Mutational analysis of a minibinder against an Asticcacaulis phasin domain protein

The target was a phasin domain-containing protein from Asticcacaulis, with the sequence: MADTLNPSDAIAKTEDTMNTLGNTAADAAKSTTEKGMAYGRDAMNTVRENTERMSQRSKEIGERTMSAYAQAGKQTSDMLGEVNKAMTDAYGRSLANYEDLSKQAMSVRTMEDVLALQNAAVEKMQDNMAAMTGVYSLFVSRLTAVMQPVAKQAADETRTFAA

The starting design was a 70-residue minibinder: SDELDEEIIEEVKKILSDQKNFTKKMGVFLDKFNELEAIVEGEGDEEEIKEELIEALRKILEEMEELLEE

Predicted structure:
């Protein structure tokens, strides 16, 4: 161990972590433009705006926010477990969709049957996309929840200084 | 003929392939989330763990965003 972190270094690293998470979530929400993703995009726009505002203010709080950053790191671990469960469920549903399409494909004989299979495939792809949008929305929402206490504390302390 | 037309077989393969590929992409995201949990539960240097976690989270969000734009 060549380096020993001091409180200022630990605070700066933790603040950079929270800013990175918030910026990543905001960037992800901004790039969602597909019509089929409009449902998830509306939710993500709200989360992005809150995350960006709170991330910008957290830099003004020095050592007072270190314990909040440490708690955010622990909450990130809990969040990953929740997102993992949601992703597992979404994956399982997509596998079931593939199995259902494969079973239907075994009965295809005519182009009319191909059209029916294609219609079913569109419906199942919409379900896959909705499931992934749900996982994405959950992920961004939990990242925001992890960061909101830190950013709120920073904003409150900034107002005290400004007053 | 008694067998399916080649055109029908090719269309069916394409339809199934699209669904299979999307499902495989979802499986990659599941693997990535499993890896993140392992990073957080690992016994490595805490500073290195935080850097690894931040980069992985950023990449996952970007990749999910790209998938949803398709």
């Amino acid at each position: 161990m060549a380096d020993t972190l001091n409180p200022s270094d630990a605070i700066a690293k933790t603040e950079d972590t929270m800013n990175t998470l918030g910026n990543t979530a905001a960037d992800a929400a901004k790039s969602t433009t597909e019509k089929g993703m409009a449902y998830g995009r509306d939710a993500m726009n709200t989360v992005r705006e809150n995350t960006e505002r709170m991330s910008q203010r957290s830099k003004e709080i020095g050592e007072r926010t270190m314990s909040a950053y440490a708690q955010a790191g622990k909450q990130t671990s809990d969040m990953l477990g929740e997102v993992n469960k949601a992703m597992t469920d979404a994956y399982g549903r997509s596998l079931a969709n593939y199995e259902d399409l494969s079973k239907q494909a075994m009965s295809v004989r005519t182009m009319e049957d191909v059209l029916a299979l294609q219609n079913a495939a569109v419906e199942k792809m919409q379900d896959n996309m909705a499931a992934m949008t749900g996982v994405y929305s959950l992920f961004v929402s939990r990242l925001t929840a992890v960061m909101q206490p830190v950013a709120k504390q920073a904003a409150d302390e900034t107002r005290t200084f400004a007053a | 003929s008694d067998e399916l037309d080649e055109e029908i077989i090719e269309e069916v393969k394409k339809i199934l392939s699209d669904q299979k590929n999307f499902t495989k992409k979802m499986g990659v995201f599941l693997d990535k989330f499993n890896e993140l949990e392992a990073i957080v539960e690992g016994e490595g240097d805490e500073e290195e763990i935080k850097e690894e976690l931040i980069e992985a989270l950023r990449k996952i969000l970007e990749e999910m965003e790209e998938l949803l734009e398709e």

All structures and binding outcomes described here were predicted by computation, and none was measured in an experiment.

The first variant was Lys50→Leu/Glu51→Lys/Leu61→Lys, in the binder's second helix. Lys50 and Glu51 had no persistent contact with the target, while Leu61 lay against its Tyr136 and Phe139. The combination was predicted to strengthen binding and became the best design so far. In a shifted pose, Leu50 reached target Tyr69 and Ala72, Lys61 lay along Phe139 and Val140, and Lys51 remained off the interface. The added hydrophobic contact at position 50 was a plausible cause, although the three mutations were not tested separately.

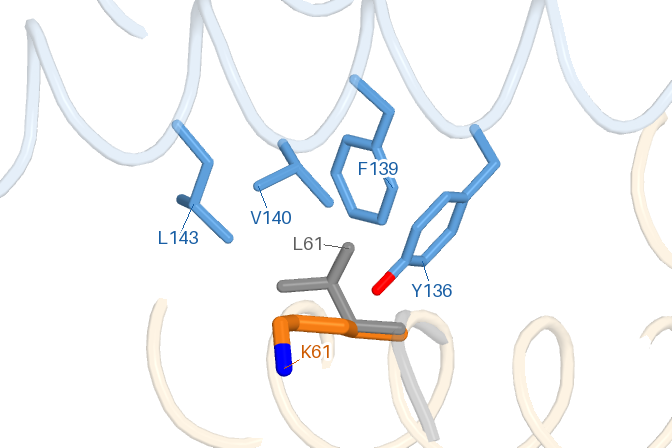
Leu61→Lys near target Tyr136, Phe139 and Val140, with the old side chain in gray, the new one in orange and target residues in blue. Dashes in these pictures mark polar contacts in a single prediction; only those that persist from model to model count as bonds in the text.

Leu36→Phe enlarged a residue of the binder's first helix that rested on target Leu80. The calculation showed no clear preference, and the mutation was not kept. The ring met the same leucine and found no further partner, so its extra bulk apparently had little to offer.

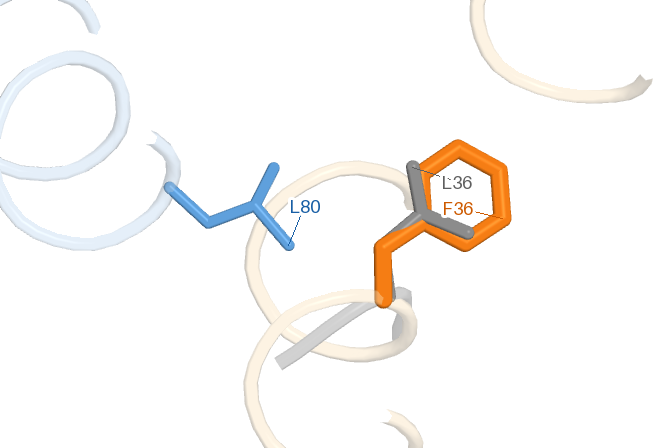
Leu36→Phe beside target Leu80.

In the second helix, Ile54→Trp replaced a side chain that touched target Met147. Predicted binding was essentially unchanged, and the isoleucine stayed. Tryptophan spread across target Val146, Met147 and Val150 and formed a hydrogen bond with Thr76. Elsewhere, binder Gln19 lost its hydrogen bond to target Asn128. The site evidently had room for a large ring, but filling it brought no net advantage.

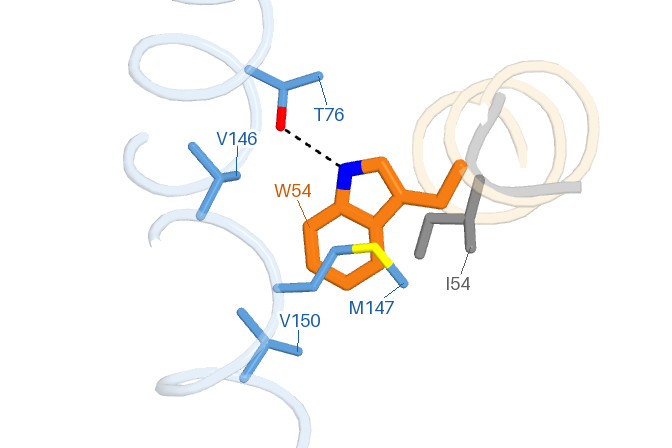
Ile54→Trp among target Thr76, Val146, Met147 and Val150.

Leu16→Met altered a first-helix residue that sat against target Leu101 and Ala105. This variant ranked level with the best design so far and was set aside. Methionine preserved those contacts and extended to Tyr98 and Ser102, probably serving as an equivalent hydrophobic filler. Further away, binder Glu37 gained a salt bridge with target Arg53, while binder Phe29 parted from target Met132.

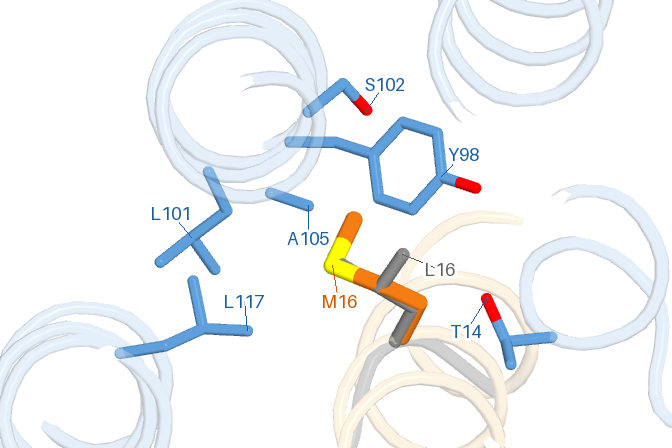
Leu16→Met with target Tyr98, Leu101, Ser102 and Ala105.

The variant Leu16→Glu/Asn34→His/Ile54→Ala changed both helices. Leu16 had covered target Leu101 and Ala105, Asn34 had hydrogen-bonded to Asn84, and Ile54 had touched Met147. The calculation disfavored it, and it was discarded. The binder moved, leaving Glu16 only grazing target Ala43 and Tyr98, His34 against Ile61, and Ala54 against Met147 and Val150. A carboxylate probably suited the nonpolar patch at position 16 poorly, though the lost hydrogen bond or the smaller residue at 54 could also have mattered.

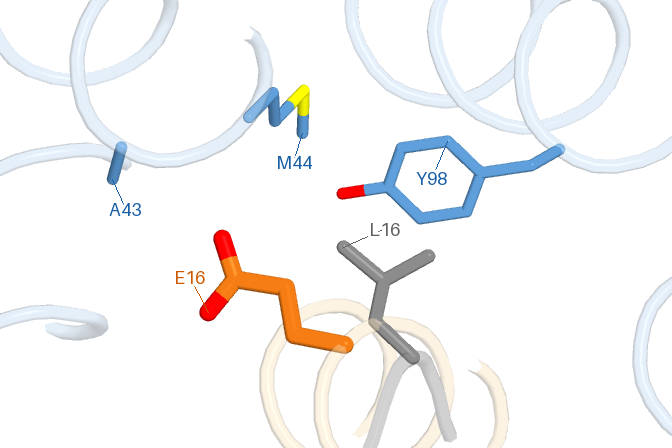
Leu16→Glu near target Ala43, Met44 and Tyr98.

Glu55→Lys reversed the charge of a second-helix residue that had no lasting target contact. The ranking hardly moved, and the mutation was not adopted. Lysine likewise stayed clear of the target, which probably explained the indifference. New contacts appeared at a distance, including binder Ile9 with target Leu21, without an obvious link to the mutation.

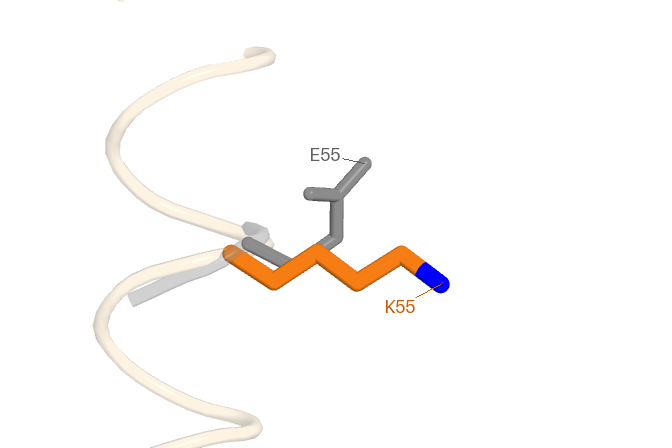
Ile-free of any label, position 55 is shown for Glu55→Lys, with no target residue near enough to be drawn.

Ile8→Tyr/Val12→Met/Glu37→Trp placed larger side chains along the first helix. Ile8 had contacted target Thr110, Met111 and Val114, Val12 had contacted Val108 and Leu117, and Glu37 had lain on Leu80. The variant was neither favored nor disfavored and was not carried forward. Tyr8 gave up target Thr110, Met12 added Ala105 and Val114, and Trp37 added Met54. These positions seemed to accommodate bulk without profiting from it, although opposing effects could have cancelled.

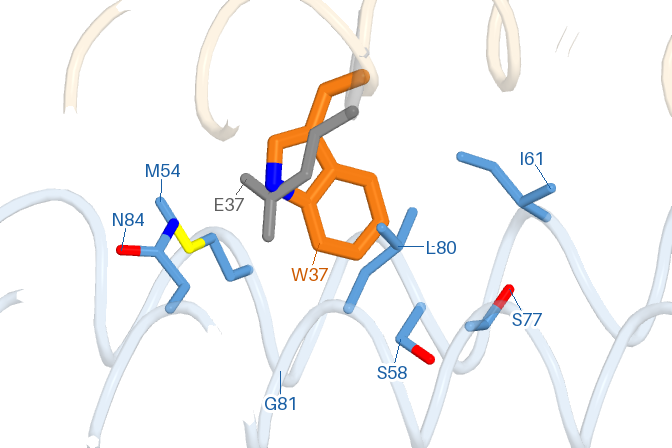
Glu37→Trp with target Met54, Leu80 and their neighbors.

Gln19→Asn shortened a first-helix residue that hydrogen-bonded to target Ser94 and Asn128 and leaned on Tyr98 and Leu101. No appreciable change in binding was predicted, so glutamine was retained. Asparagine kept the contact with Leu101 and bonded instead to the backbone of target Ala121. The original hydrogen bonds therefore appeared replaceable, at least by another amide.

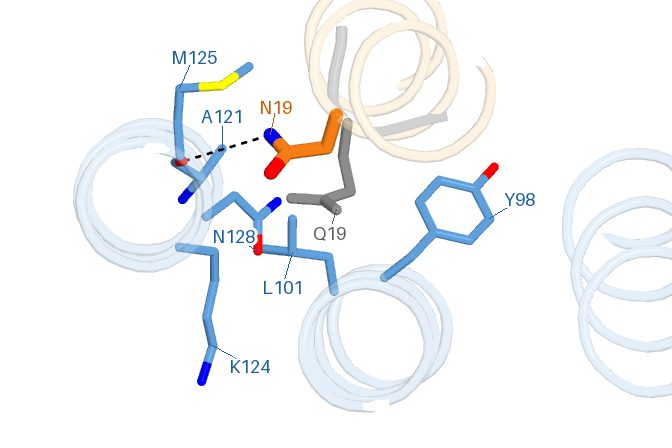
Gln19→Asn among target Tyr98, Leu101, Ala121 and Asn128.

In Glu11→Tyr/Phe33→Lys/Leu57→Phe, the replaced residues had touched target Val114 (Glu11), Val83, Met87 and Phe139 (Phe33), and Met79, Phe139 and Leu143 (Leu57). Together the mutations were predicted to weaken binding, and they were dropped. The pose changed, with Tyr11 gaining a hydrogen bond to target Gln118 and Phe57 adding Thr76 and Leu80. Lys33, however, left the hydrophobic cluster and touched only Asn84. Exchanging that aromatic ring for a charge was the likeliest cost, though it was not isolated.

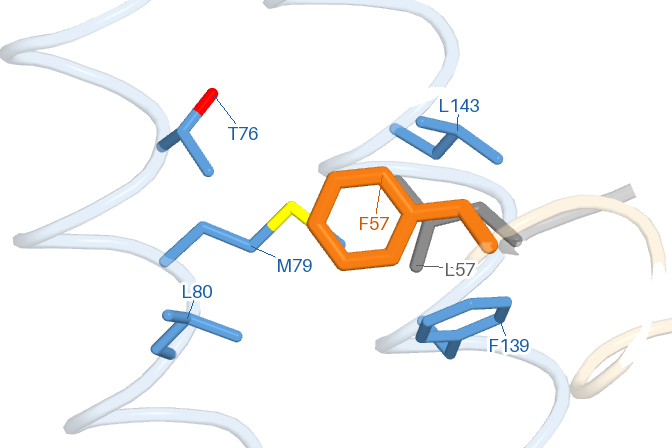
Leu57→Phe against target Thr76, Met79, Leu80, Phe139 and Leu143.

Phe22→Pro fell in the middle of the first helix, where the ring lay against target Met125, Asn128 and Met129. It ranked far worse and was rejected. Proline still touched Met125 and Asn128 but no longer reached Met129, and the binder settled differently. Because proline cannot donate a backbone hydrogen bond, distortion of the helix may have mattered more than the missing ring.

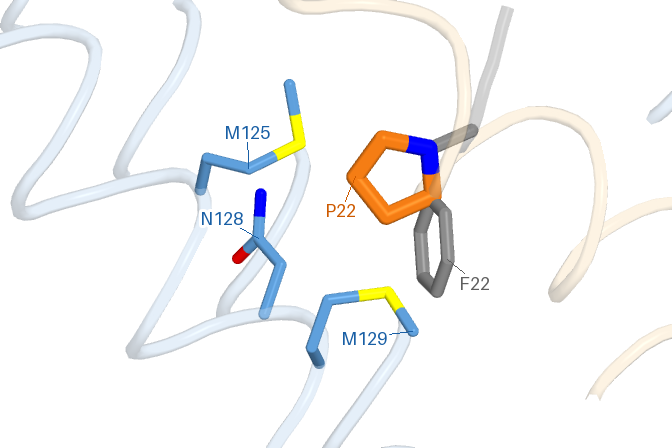
Phe22→Pro facing target Met125, Asn128 and Met129.

Val12→Trp/Ile15→Val/Gln19→Thr altered successive turns of the first helix. Val12 had met target Val108 and Leu117, Ile15 had met Leu117 and Gln118, and Gln19 had bonded to Ser94 and Asn128 while touching Tyr98 and Leu101. Weaker binding was predicted, and the best design so far stood. In the displaced pose, Trp12 contacted target Ala105 and Leu117, Val15 reached only Ala121, and Thr19 kept its packing without the hydrogen bonds. Binder Leu4 and Ile8 also lost target Arg109 and Thr110, respectively. A bulky residue beside two shortened ones may have spoiled the fit of this end of the helix.

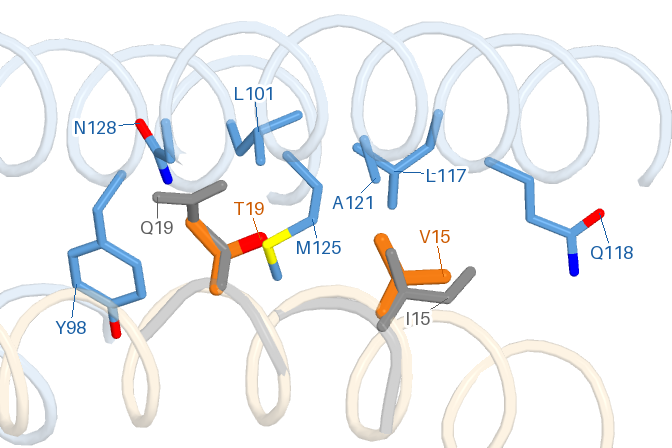
Gln19→Thr and Ile15→Val near target Tyr98, Leu101, Leu117 and Ala121.

Glu47→Pro lay near the start of the second helix, where the glutamate touched target Tyr69 and sat close to the similarly charged Glu157. The calculation favored this variant, which became the best design so far. Proline kept the Tyr69 contact, and binder Val40 gained target Thr76 and Leu80, although the Gln19 bond to target Asn128 and some packing on target Met132 were lost. Relief of charge repulsion may have helped, but that close approach had also vanished in variants that ranked no better. Proline is well tolerated in the first turn of a helix and may additionally have steadied the backbone.

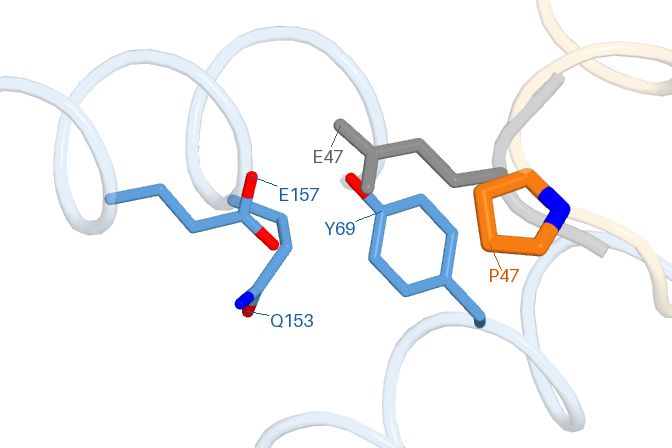
Glu47→Pro with target Tyr69, Gln153 and Glu157.

On this new background, Leu16→Met/Gln19→Lys/Phe33→Ile changed residues that had packed against target Leu101 and Ala105, Tyr98 and Leu101, and Val83, Met87 and Phe139, respectively. The variant was strongly disfavored and went no further. The pose moved, and none of the three new side chains held a stable target contact. Since Met16 alone had been tolerated earlier, suspicion fell on the charge at position 19, the loss of the ring at 33, or both.

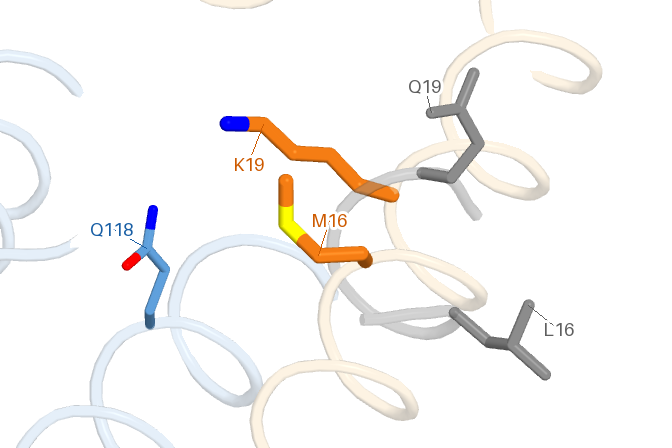
Gln19→Lys and Leu16→Met, with target Gln118.

Leu36→Ala trimmed the binder side chain that rested on target Leu80. The result ranked about the same, and leucine was kept. Even alanine still touched Leu80. Together with the earlier phenylalanine, this suggested a peripheral position at which size mattered little.

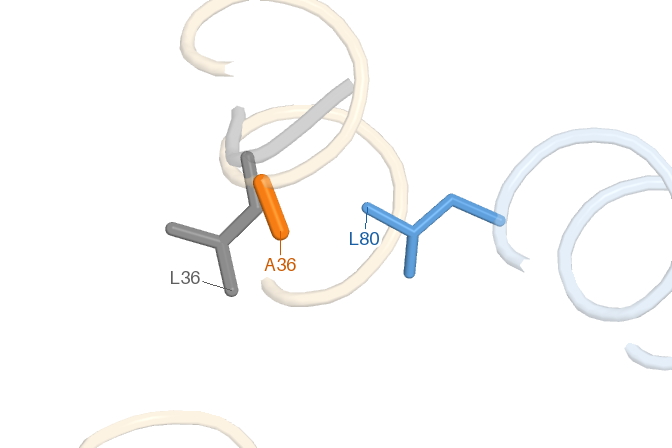
Leu36→Ala next to target Leu80.

Leu16→Phe/Phe22→Glu/Glu37→Lys came next. Leu16 had contacted target Leu101 and Ala105, Phe22 had contacted Met125, Asn128, Met129 and Met132, and Glu37 had touched Leu80 and hydrogen-bonded to Asn84. Predicted binding remained comparable, and the mutations were not retained. Phe16 added target Tyr98 and Ser102, Glu22 lay on Met125 and Met129 and bonded to Asn128, and Lys37 ran along Leu80, Gly81 and Asn84. The ring at 22 was thus dispensable in this combination, consistent with a backbone explanation for the proline result, although the other mutations may have compensated.

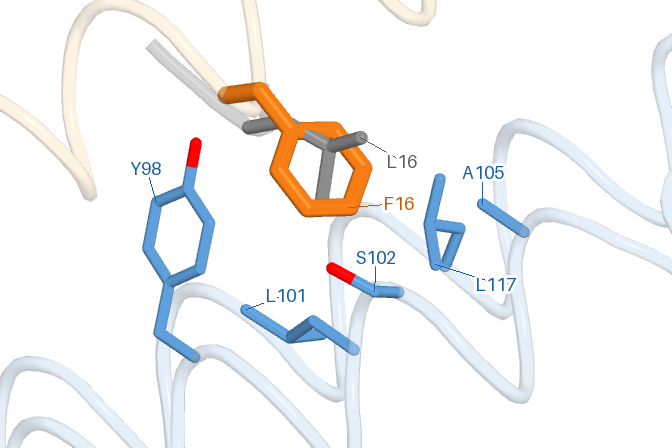
Leu16→Phe with target Tyr98, Leu101, Ser102 and Ala105.

Lys20→Tyr/Thr23→Ser/Asn34→Gln involved the middle and later turns of the first helix. Lys20 had lain on target Tyr98, Thr23 had packed against Tyr91, Ser94 and Leu95 and bonded to Ser94, and Asn34 had bonded to Asn84. The calculation did not separate this variant from the best design so far, which was left unchanged. Tyr20 stayed on target Tyr98, Ser23 lost the packing but still bonded to Ser94, and Gln34 had a backbone hydrogen bond with Asn84. Preserving the main partners probably sufficed.

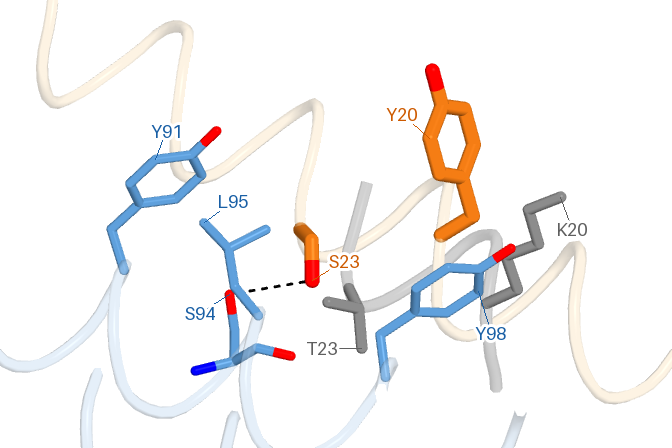
Thr23→Ser and Lys20→Tyr along target Tyr91, Ser94, Leu95 and Tyr98.

The best design overall carried Glu47→Pro/Lys50→Leu/Glu51→Lys/Leu61→Lys. It ranked better than the starting design, and its interface was predicted with confidence. Its sequence was: SDELDEEIIEEVKKILSDQKNFTKKMGVFLDKFNELEAIVEGEGDEPEILKELIEALRKIKEEMEELLEE

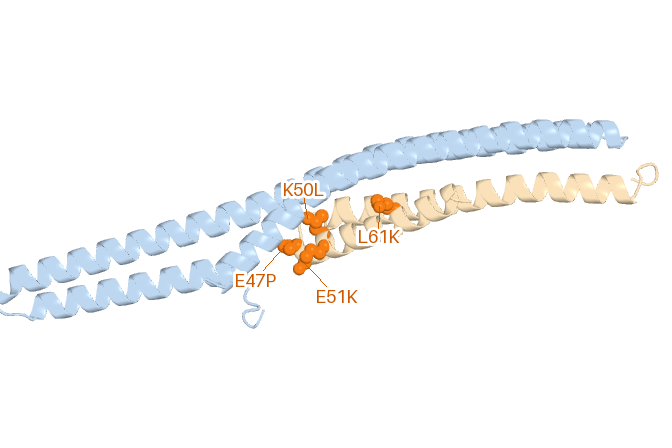
The final complex, with the target in pale blue, the binder in pale orange and the mutated side chains as orange spheres.

Overall, the predictions favored a long, mostly hydrophobic binding face. On the binder's first helix, Ile8, Val12, Ile15 and Leu16 covered the target from Leu101 to Gln118, while Phe22, Met26, Phe29, Leu30 and Phe33 met the surface around Met87, Tyr91, Met132 and Phe139. Positions 26, 29 and 30 were never varied, so their role rested on contacts alone. The calculations supported a nonpolar residue at 16, an amide at 19, a small hydroxyl-bearing residue at 23 for target Ser94, and phenylalanine at 33. On the second helix, they favored proline at 47 against target Tyr69 and, as part of a joint change, leucine at 50 near Ala72. Leu57, Ile60, Lys61, Met64 and Leu68 completed the face around target Tyr136 and Phe139.

Extra bulk at positions 16, 36 and 54 added no predicted affinity, nor did charge reversal at 55. The clearest change to avoid was proline within the first helix, at 22. Glutamate at 16, lysine or threonine at 19, tryptophan at 12 with valine at 15, and replacement of Phe33 also warranted caution, although each was disfavored only in combination with other mutations.